The starting design is a 64-residue minibinder set against a methyltransferase family protein from Paenibacillus taihuensis.

Target sequence: MKAMYRNIHRVLKTGGYSVMFDVHPFMRPFSGEAGTLEVVKPYDKTGPIGDVPRYRWRVQDFVNAIVSSGLSLARLEEMYAVDGTFWVDESDDDVKQPSQAELDSYCDWKSNPLAALPQWLAVRSVK

Starting design: SDDMERVVQEELKKLDEPLPVVFIFRNIKDKDFVESVIDYVKEKVGEERAKVIKKGNLVILEVF

Predicted complex (target, then binder):
């Protein structure tokens, strides 16, 4: 993960930029089931996770990796889902697909507390 | 569509300037959206100027 920003710094010319899009780190501690705010792991459980190591970076980890690579942080944007499909697992054939009413409710933070937090992160870095 | 799609579209408008750019899509499950962005960029700048790297949860699109 830190190597990614070092590689980006190496390939960019002065004045070049990168834009990274990810699931927002605030989503990682929760089970991800709509309608519940169940914490299943701490926010600082960043990894390595599993045998092929995956990392779950915090917002600070992106910022610090950018700066330590020699890039400048130009913009960070936290974004929200505007339909309910963010919380739908379409890869599980055994799971009934939600109704339109359920999908609409997933974006209402009073029905789905996860909607009170951002779902997406965009980070712009400049050389 | 969501706010992410809007922000991606804003970044794509900047491709009229000949600046090097790297797009990174990490953990984005909407693969059709990511592929549509790749196709648009290749058409806009020419395939010879665009490089796609796919590794695990990352899709990296380099424009040089």
């Amino acid at each position: 993960m830190k190597a990614m920003y070092r590689n980006i710094h190496r390939v960019l010319k002065t004045g070049g930029y990168s834009v990274m899009f990810d699931v927002h780190p605030f989503m990682r501690p929760f089970s991800g089931e709509a309608g519940t705010l169940e914490v299943v792991k701490p926010y600082d459980k960043t990894g390595p996770i599993g045998d092929v190591p995956r990392y779950r970076w915090r917002v600070q980890d992106f910022v610090n990796a950018i700066v330590s690579s020699g890039l400048s942080l130009a913009r960070l944007e936290e974004m929200y889902a505007v339909d309910g499909t963010f919380w739908v697992d379409e890869s599980d054939d055994d799971v009934k697909q939600p109704s339109q009413a359920e999908l609409d409710s997933y974006c209402d933070w009073k029905s789905n507390p996860l909607a009170a937090l951002p779902q997406w992160l965009a980070v712009r870095s400049v050389k | 569509s969501d706010d992410m799609e809007r922000v991606v579209q804003e970044e794509l408008k900047k491709l009229d300037e000949p600046l090097p750019v790297v797009f990174i899509f990490r953990n984005i499950k909407d693969k059709d959206f990511v592929e549509s962005v790749i196709d648009y960029v290749k058409e806009k700048v020419g395939e010879e100027r665009a490089k796609v790297i796919k590794k695990g949860n990352l899709v990296i699109l380099e424009v040089f």

The binder's first strand, around Val22 and Ile24, pairs backbone to backbone with the target strand running from Tyr17 to Phe21. Its first helix rests on target Val19, Phe21, Met79 and Trp120. Two salt bridges join binder Glu11 to target Arg124 and binder Arg26 to target Asp22. All structures and binding effects here are model predictions, so experiments might show something different.

Does the D2F/D3L design represent an improvement in predicted binding? No, it is a large regression. Binder Asp2 lies against target Trp120 and hydrogen bonds to it, whereas phenylalanine finds no lasting partner. At position 3, leucine touches target Val82 instead of Met79. Losing the polar anchor may matter, though either edit could be responsible.

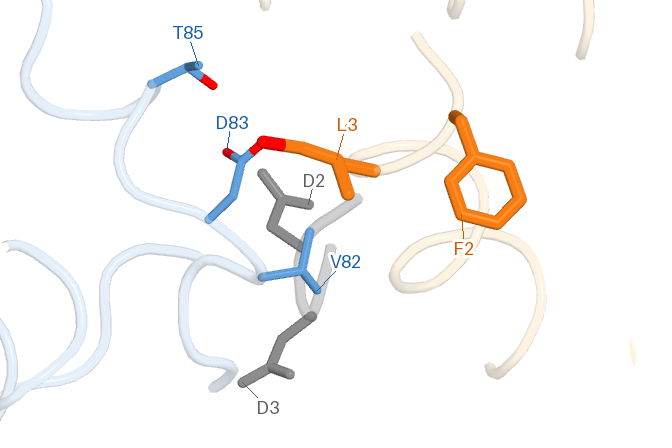
D2F/D3L near target Val82, Asp83 and Thr85, with the old binder laid onto the new pose; old side chains are gray, new ones orange and target residues blue. Each close-up shows one of several predicted models, with close polar atoms joined by dashes; the text goes by what most predictions agree on, which may be fewer bonds.

How does D3E/V22I look for binding? Promising: predicted binding improves. Glu3 keeps the aspartate's contact with target Met79 and adds packing and hydrogen bonds with Tyr80. Ile22 preserves the strand pairing and the valine's contacts with target Leu12 and Ser18, while also reaching Ile8 and Val11. An extra carbon plausibly helps fill this hydrophobic patch, but the edits cannot be credited separately. Both carry forward in the current lead.

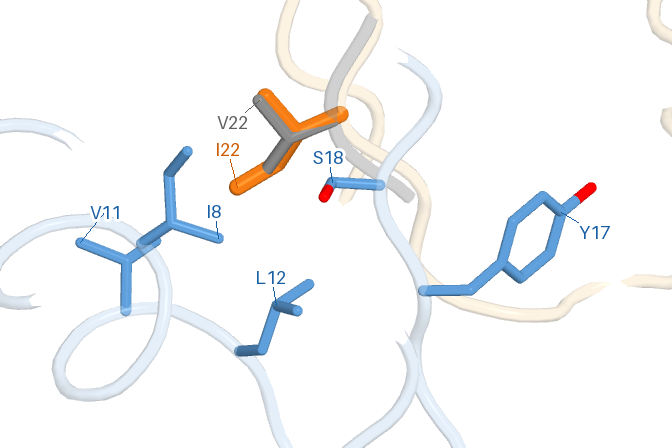
V22I among target Ile8, Val11, Leu12, Tyr17 and Ser18.

If we make E11L, do we lose affinity? Yes, predicted affinity falls sharply. Leucine still touches target Val19 and adds Phe21, but it cannot form the glutamate's salt bridge with Arg124. Binder Asp2 also lets go of target Ala81 and Trp120. In this pose, the charge pair appears to be worth more than added hydrophobic contact.

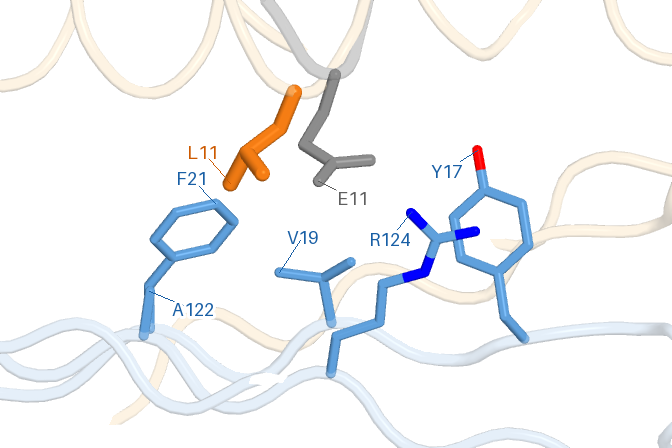
E11L beside target Val19, Phe21 and Arg124.

Is M4F/E11L predicted to improve binding? No, it is a major step back. In the lead, binder Met4 nestles against target Phe21, Met79 and Trp120, and Glu11 pairs with Arg124. The new design cannot be placed reliably, so its contacts are unknown. Because E11L is damaging alone, this says little about phenylalanine at position 4.

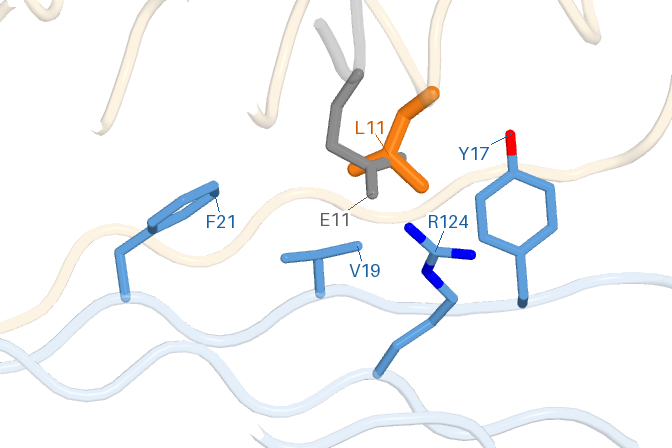
E11L near target Tyr17, Val19, Phe21 and Arg124.

What is the outlook for E11L/F33L? Poor; computed binding deteriorates greatly. Binder position 33, in the second helix, makes no persistent target contact as either residue. Leu11 touches target Val19, but the Arg124 salt bridge is again gone, as is the hold of binder Asp2 on target Trp120. E11L is probably enough to explain the result.

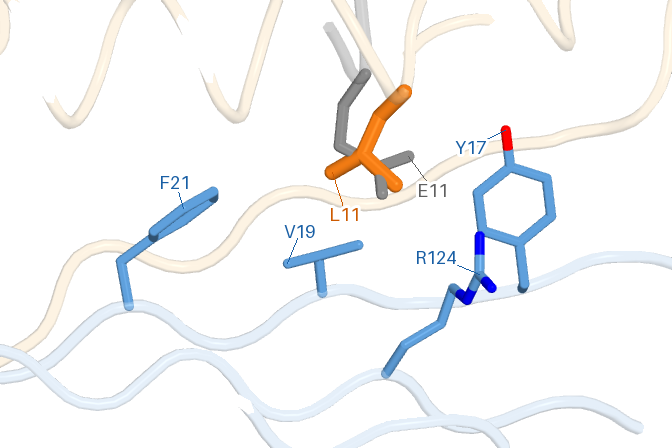
E11L with target Val19, Phe21 and Arg124.

Does E3D/F23H cost affinity? No, the prediction is that we gain it. Binder Phe23 only grazes target Val19 and Phe21, while histidine settles against Tyr17 and Val19. The pose also shifts. Asp3 gives up the glutamate's contacts with target Met79 and Tyr80 and sits loosely near Val52, Pro53 and Tyr55. Binder Asp2 leaves target Trp120, and binder Glu5 gains hydrogen bonds to target Trp57 and the Met1 backbone, along with packing on Met4. The gain may come from this reseating of the helix as much as from any one contact. This design becomes the current lead.

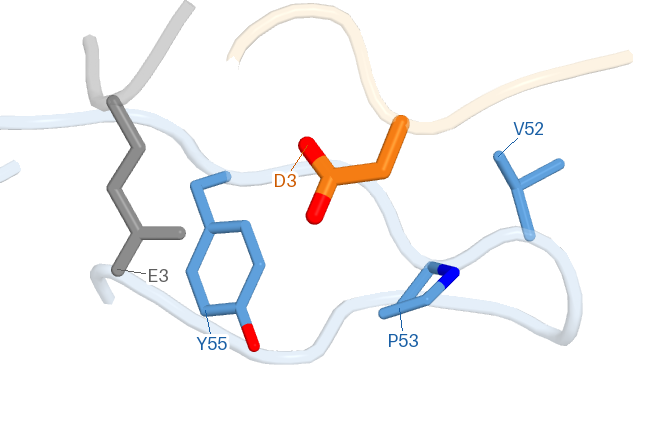
E3D near target Val52, Pro53 and Tyr55, with the old binder laid onto the new pose.

Does L12D/I22T improve on the lead in predicted binding? No, it regresses badly. Binder Leu12 rests on Asn7, Ile8 and Val11 of a target helix, and binder Ile22 touches target Leu12 from within the paired strand. No dependable pose emerges after the edits. Placing a charge and a hydroxyl against this largely hydrophobic surface is a likely cause, since both would have to shed water.

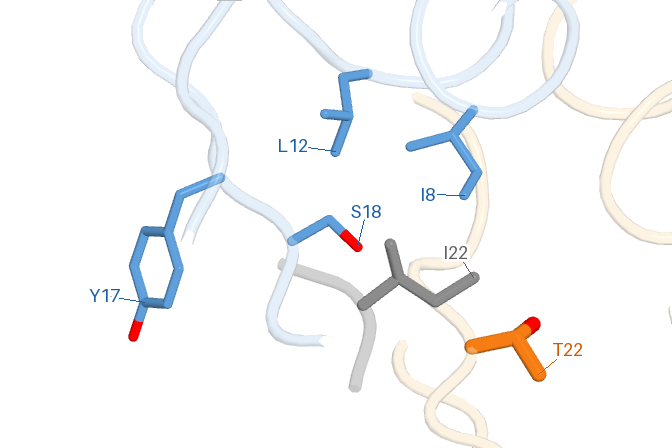
I22T near target Ile8, Leu12, Tyr17 and Ser18, laid onto the earlier design's pose.

How does P18G/I28V fare? Poorly, with a steep drop in modelled binding. In the lead, binder Pro18 leans on target Lys13, and binder Ile28 fits against target Phe21, Asp22 and Trp120. The new pose is too uncertain to read. Glycine could loosen the loop before the strand, and valine could leave a gap at its far end, but their effects are not separated.

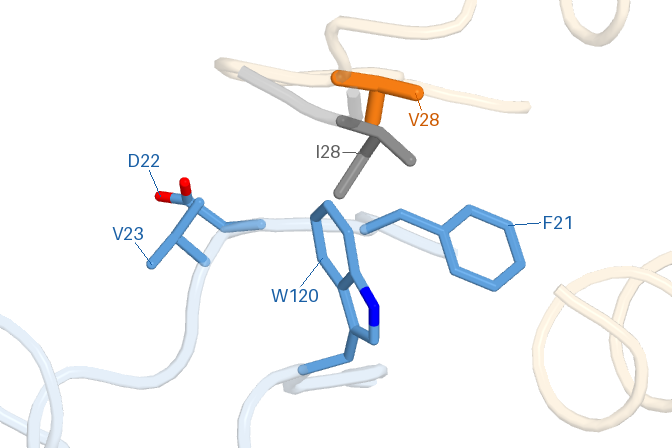
I28V beside target Phe21, Asp22, Val23 and Trp120.

If we make D3N/F25Q, does affinity suffer? Yes, it is expected to fall a long way. Asn3, like the aspartate, only brushes the target loop around Val52. Binder Phe25 lies against target Phe21, which glutamine hardly reaches. Binder His23 also loses target Tyr17, and binder Arg26 loses target Met20. The missing aromatic contact is the more obvious suspect, though the lost charge may contribute.

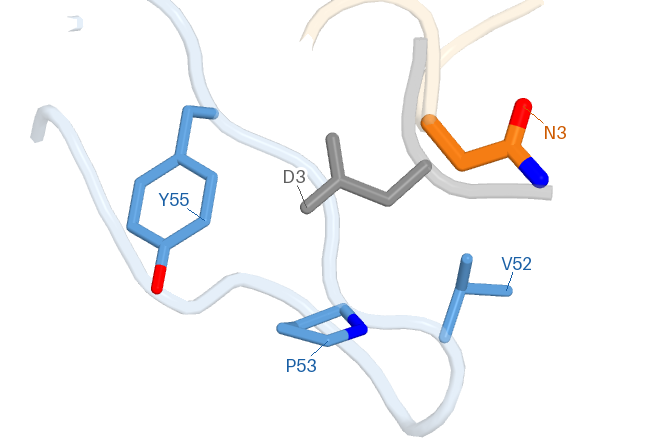
D3N near target Val52, Pro53 and Tyr55.

Is L12M/N27Q an improvement in computed binding? No, it is a substantial regression. Methionine keeps the leucine's contacts with target Asn7 and Val11 but misses Ile8. Binder Asn27 skims the target around Asp22, and glutamine makes no stable contact. Binder Arg26 loses target Met20 and ends up near the like-charged target Arg28. Looser packing and repulsion could both play a part.

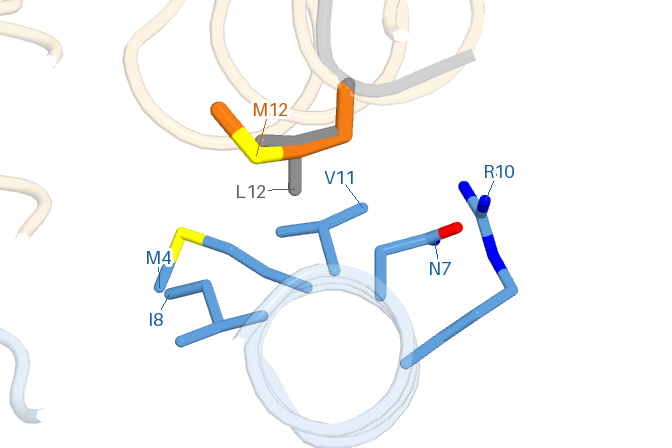
L12M against target Asn7, Ile8 and Val11.

How does Q9F/L15F look for binding? Poor; the predicted interaction is much weaker. Binder Gln9 touches target Ala3 and Met4 and hydrogen bonds to Asn7, whereas phenylalanine merely rests on Asn7. At position 15, leucine's contact with target Val11 gives way to a glancing one with Arg10. Binder Lys29 also loses hydrogen bonds to the backbone of target Phe86 and Val88. The rings seem to fit this helix face less well than the residues they replace.

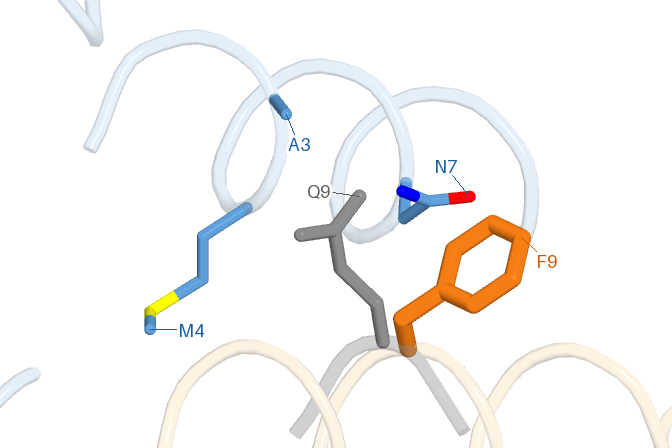
Q9F beside target Ala3, Met4 and Asn7.

Do we lose affinity with E5R/I28L? Yes, a great deal, by prediction. Binder Glu5 accepts hydrogen bonds from target Trp57 and the Met1 backbone, a role that arginine's donor-rich side chain is ill suited to. Leucine branches differently from Ile28 and might fit less well against target Phe21, Asp22 and Trp120. With no trustworthy pose for this design, both explanations remain conjecture.

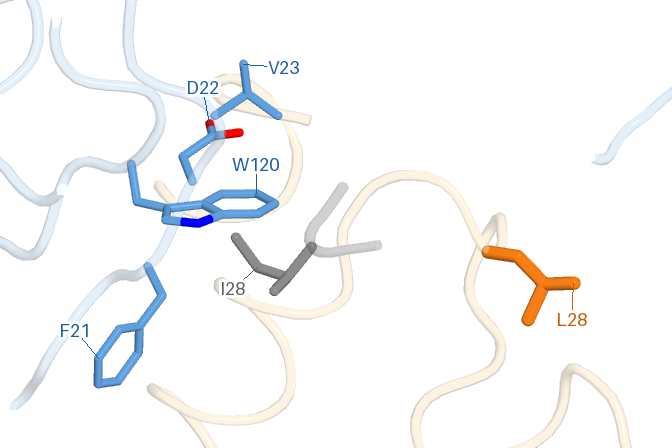
I28L near target Phe21, Asp22 and Trp120, laid onto the earlier design's pose.

Does V21I represent an improvement? No; predicted binding is neither better nor worse. Valine and isoleucine both lie against target Tyr17, and the extra carbon finds no new partner. Both are beta-branched residues that suit a strand, which may explain the tolerance. The lead keeps Val21.

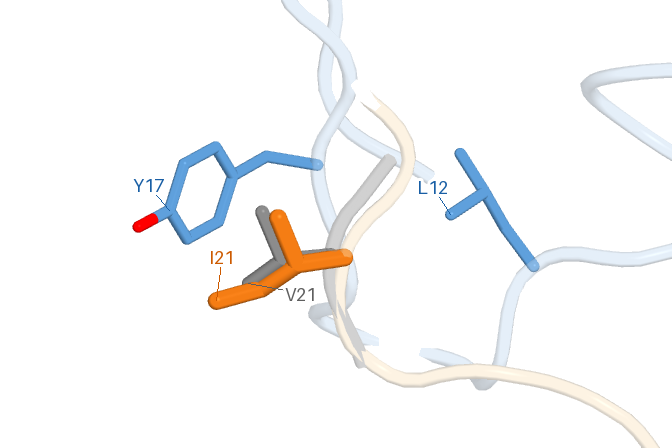
V21I beside target Leu12 and Tyr17.

What are the prospects for F25M/N27D? Poor, as modelled binding deteriorates severely. The lead has Phe25 on target Phe21 and Asn27 lightly touching target Asp22, while the new design has no well-defined placement. Methionine removes the ring, and aspartate may bring a negative charge too close to Asp22. Either could be at fault.

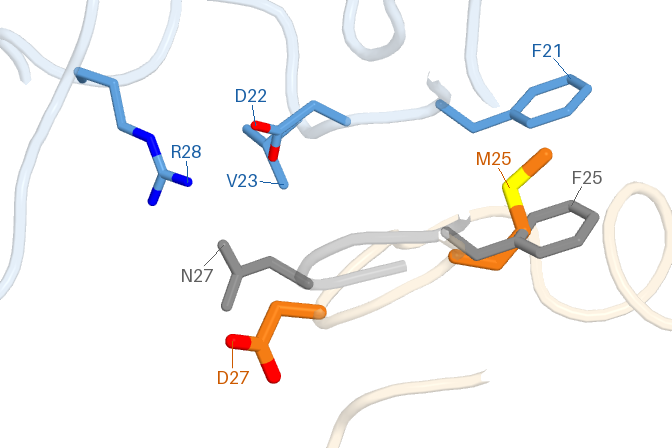
F25M/N27D near target Phe21, Asp22, Val23 and Arg28, laid onto the earlier design's pose.

If we make F25A, do we give up affinity? Yes, computed affinity drops heavily. Alanine scarcely reaches target Phe21, and the pose shifts. Binder Ile28 loses target Phe21 too, binder His23 leaves target Tyr17, and binder Glu5 no longer hydrogen bonds to target Trp57. This single edit suggests that the Phe25 ring helps seat the whole interface, which also fits the designs carrying glutamine or methionine there.

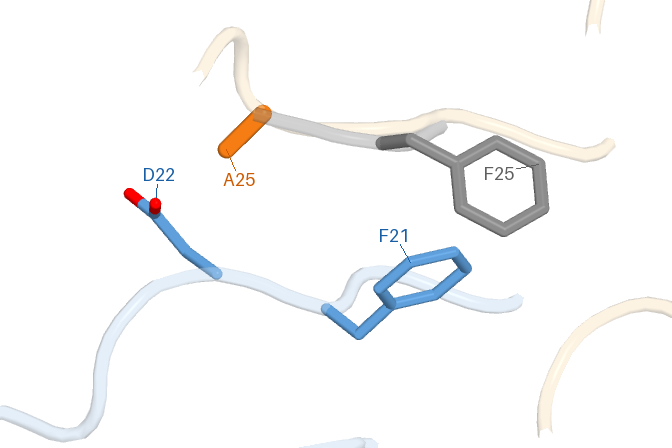
F25A beside target Phe21 and Asp22.

Is D3E an improvement in predicted binding? Yes, it is. Where aspartate only skirts the target loop, the longer glutamate rests on Val52, makes a backbone hydrogen bond with Pro53 and forms a salt bridge with Arg54. Binder Asp2 also gains packing and a hydrogen bond with target Tyr55. The added reach appears to put the charge to use, and this design becomes the current lead. It differs from the D3E/V22I design only by F23H, so the histidine earns credit of its own.

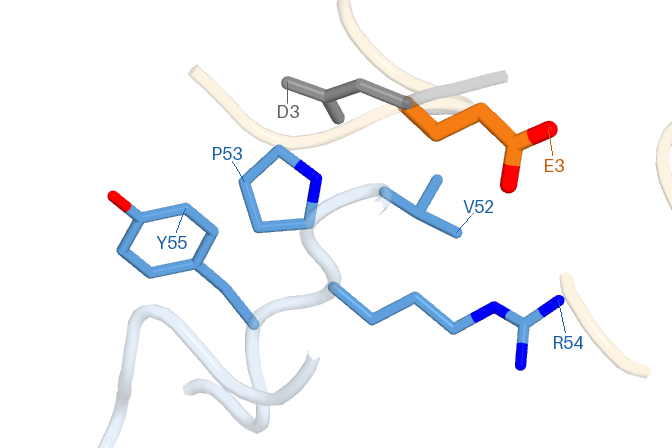
D3E against target Val52, Pro53, Arg54 and Tyr55.

How does P18G/D30V look? Poor; binding is expected to be far weaker. In the lead, Pro18 touches target Lys13, and Asp30 has only slight contact with target Val82. The edited binder cannot be positioned with confidence. Both designs containing P18G behave this way, hinting that proline's stiffness matters, although the edit is never tried alone.

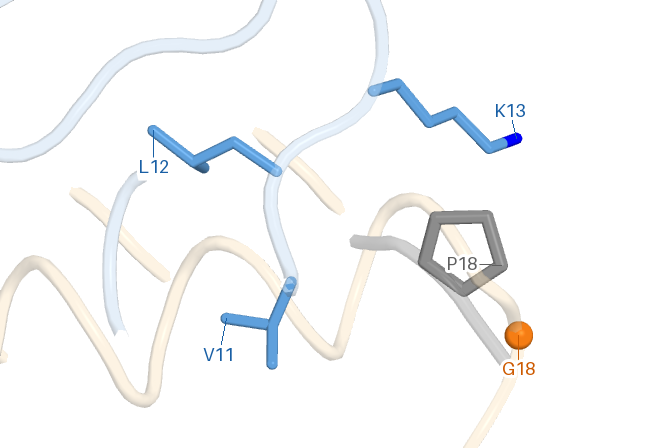
P18G near target Val11, Leu12 and Lys13, laid onto the earlier design's pose.

Does V21Y cost us affinity? Yes, the predicted loss is large. Tyrosine touches target Tyr17 just as valine does, while binder Asp2, far along the chain, loses its hold on target Tyr55. The local contacts do not explain the drop. Since isoleucine is tolerated, the ring may simply be too bulky here.

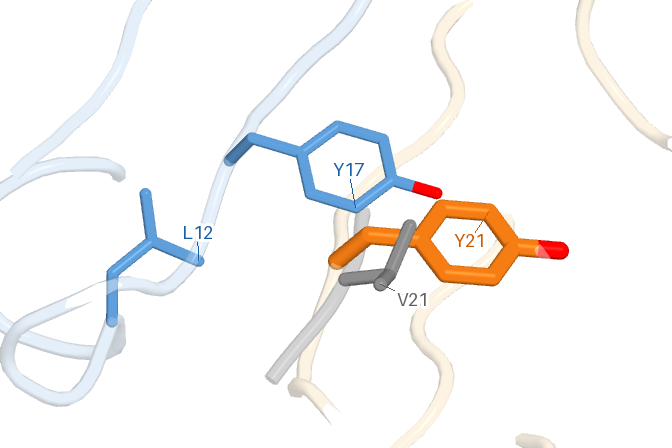
V21Y beside target Leu12 and Tyr17.

The best design overall carries D3E/V22I/F23H relative to the start. It is predicted to bind far better than the starting design, and its modelled interface is a confident one.

Final design: SDEMERVVQEELKKLDEPLPVIHIFRNIKDKDFVESVIDYVKEKVGEERAKVIKKGNLVILEVF

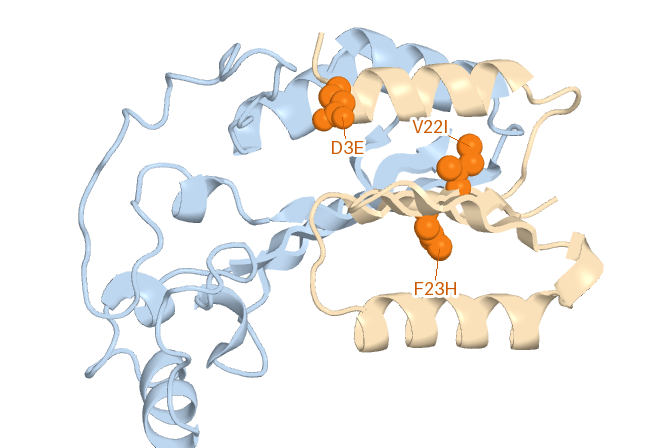
The whole final complex, with the target pale blue, the binder pale orange and side chains that differ from the start shown as orange spheres.

For this target, the predictions favor a binder strand that pairs with the target's Tyr17 to Phe21 stretch. Along it they favor valine or isoleucine at position 21, hydrophobic isoleucines at 22 and 24, histidine at 23, and phenylalanine at 25 against target Phe21. At the strand's end, binder Arg26 pairs with target Asp22, and binder Ile28 sits by target Trp120.

On the binder's helix, the favored pattern is a glutamate at 3 that can reach target Arg54, a hydrogen-bond acceptor at 5 for target Trp57, and Gln9, Leu12 and the nearby Leu15 against the target helix spanning Ala3 to Val11. Support for positions 5, 9, 12, 15, 22 and 28 comes only from paired edits.

The clearest things to avoid are stripping the ring from position 25, putting tyrosine at 21 and, at least in the earlier pose, trading the Glu11 salt bridge for leucine. More tentatively, the predictions disfavor polar residues at 12 and 22 and glycine in place of Pro18.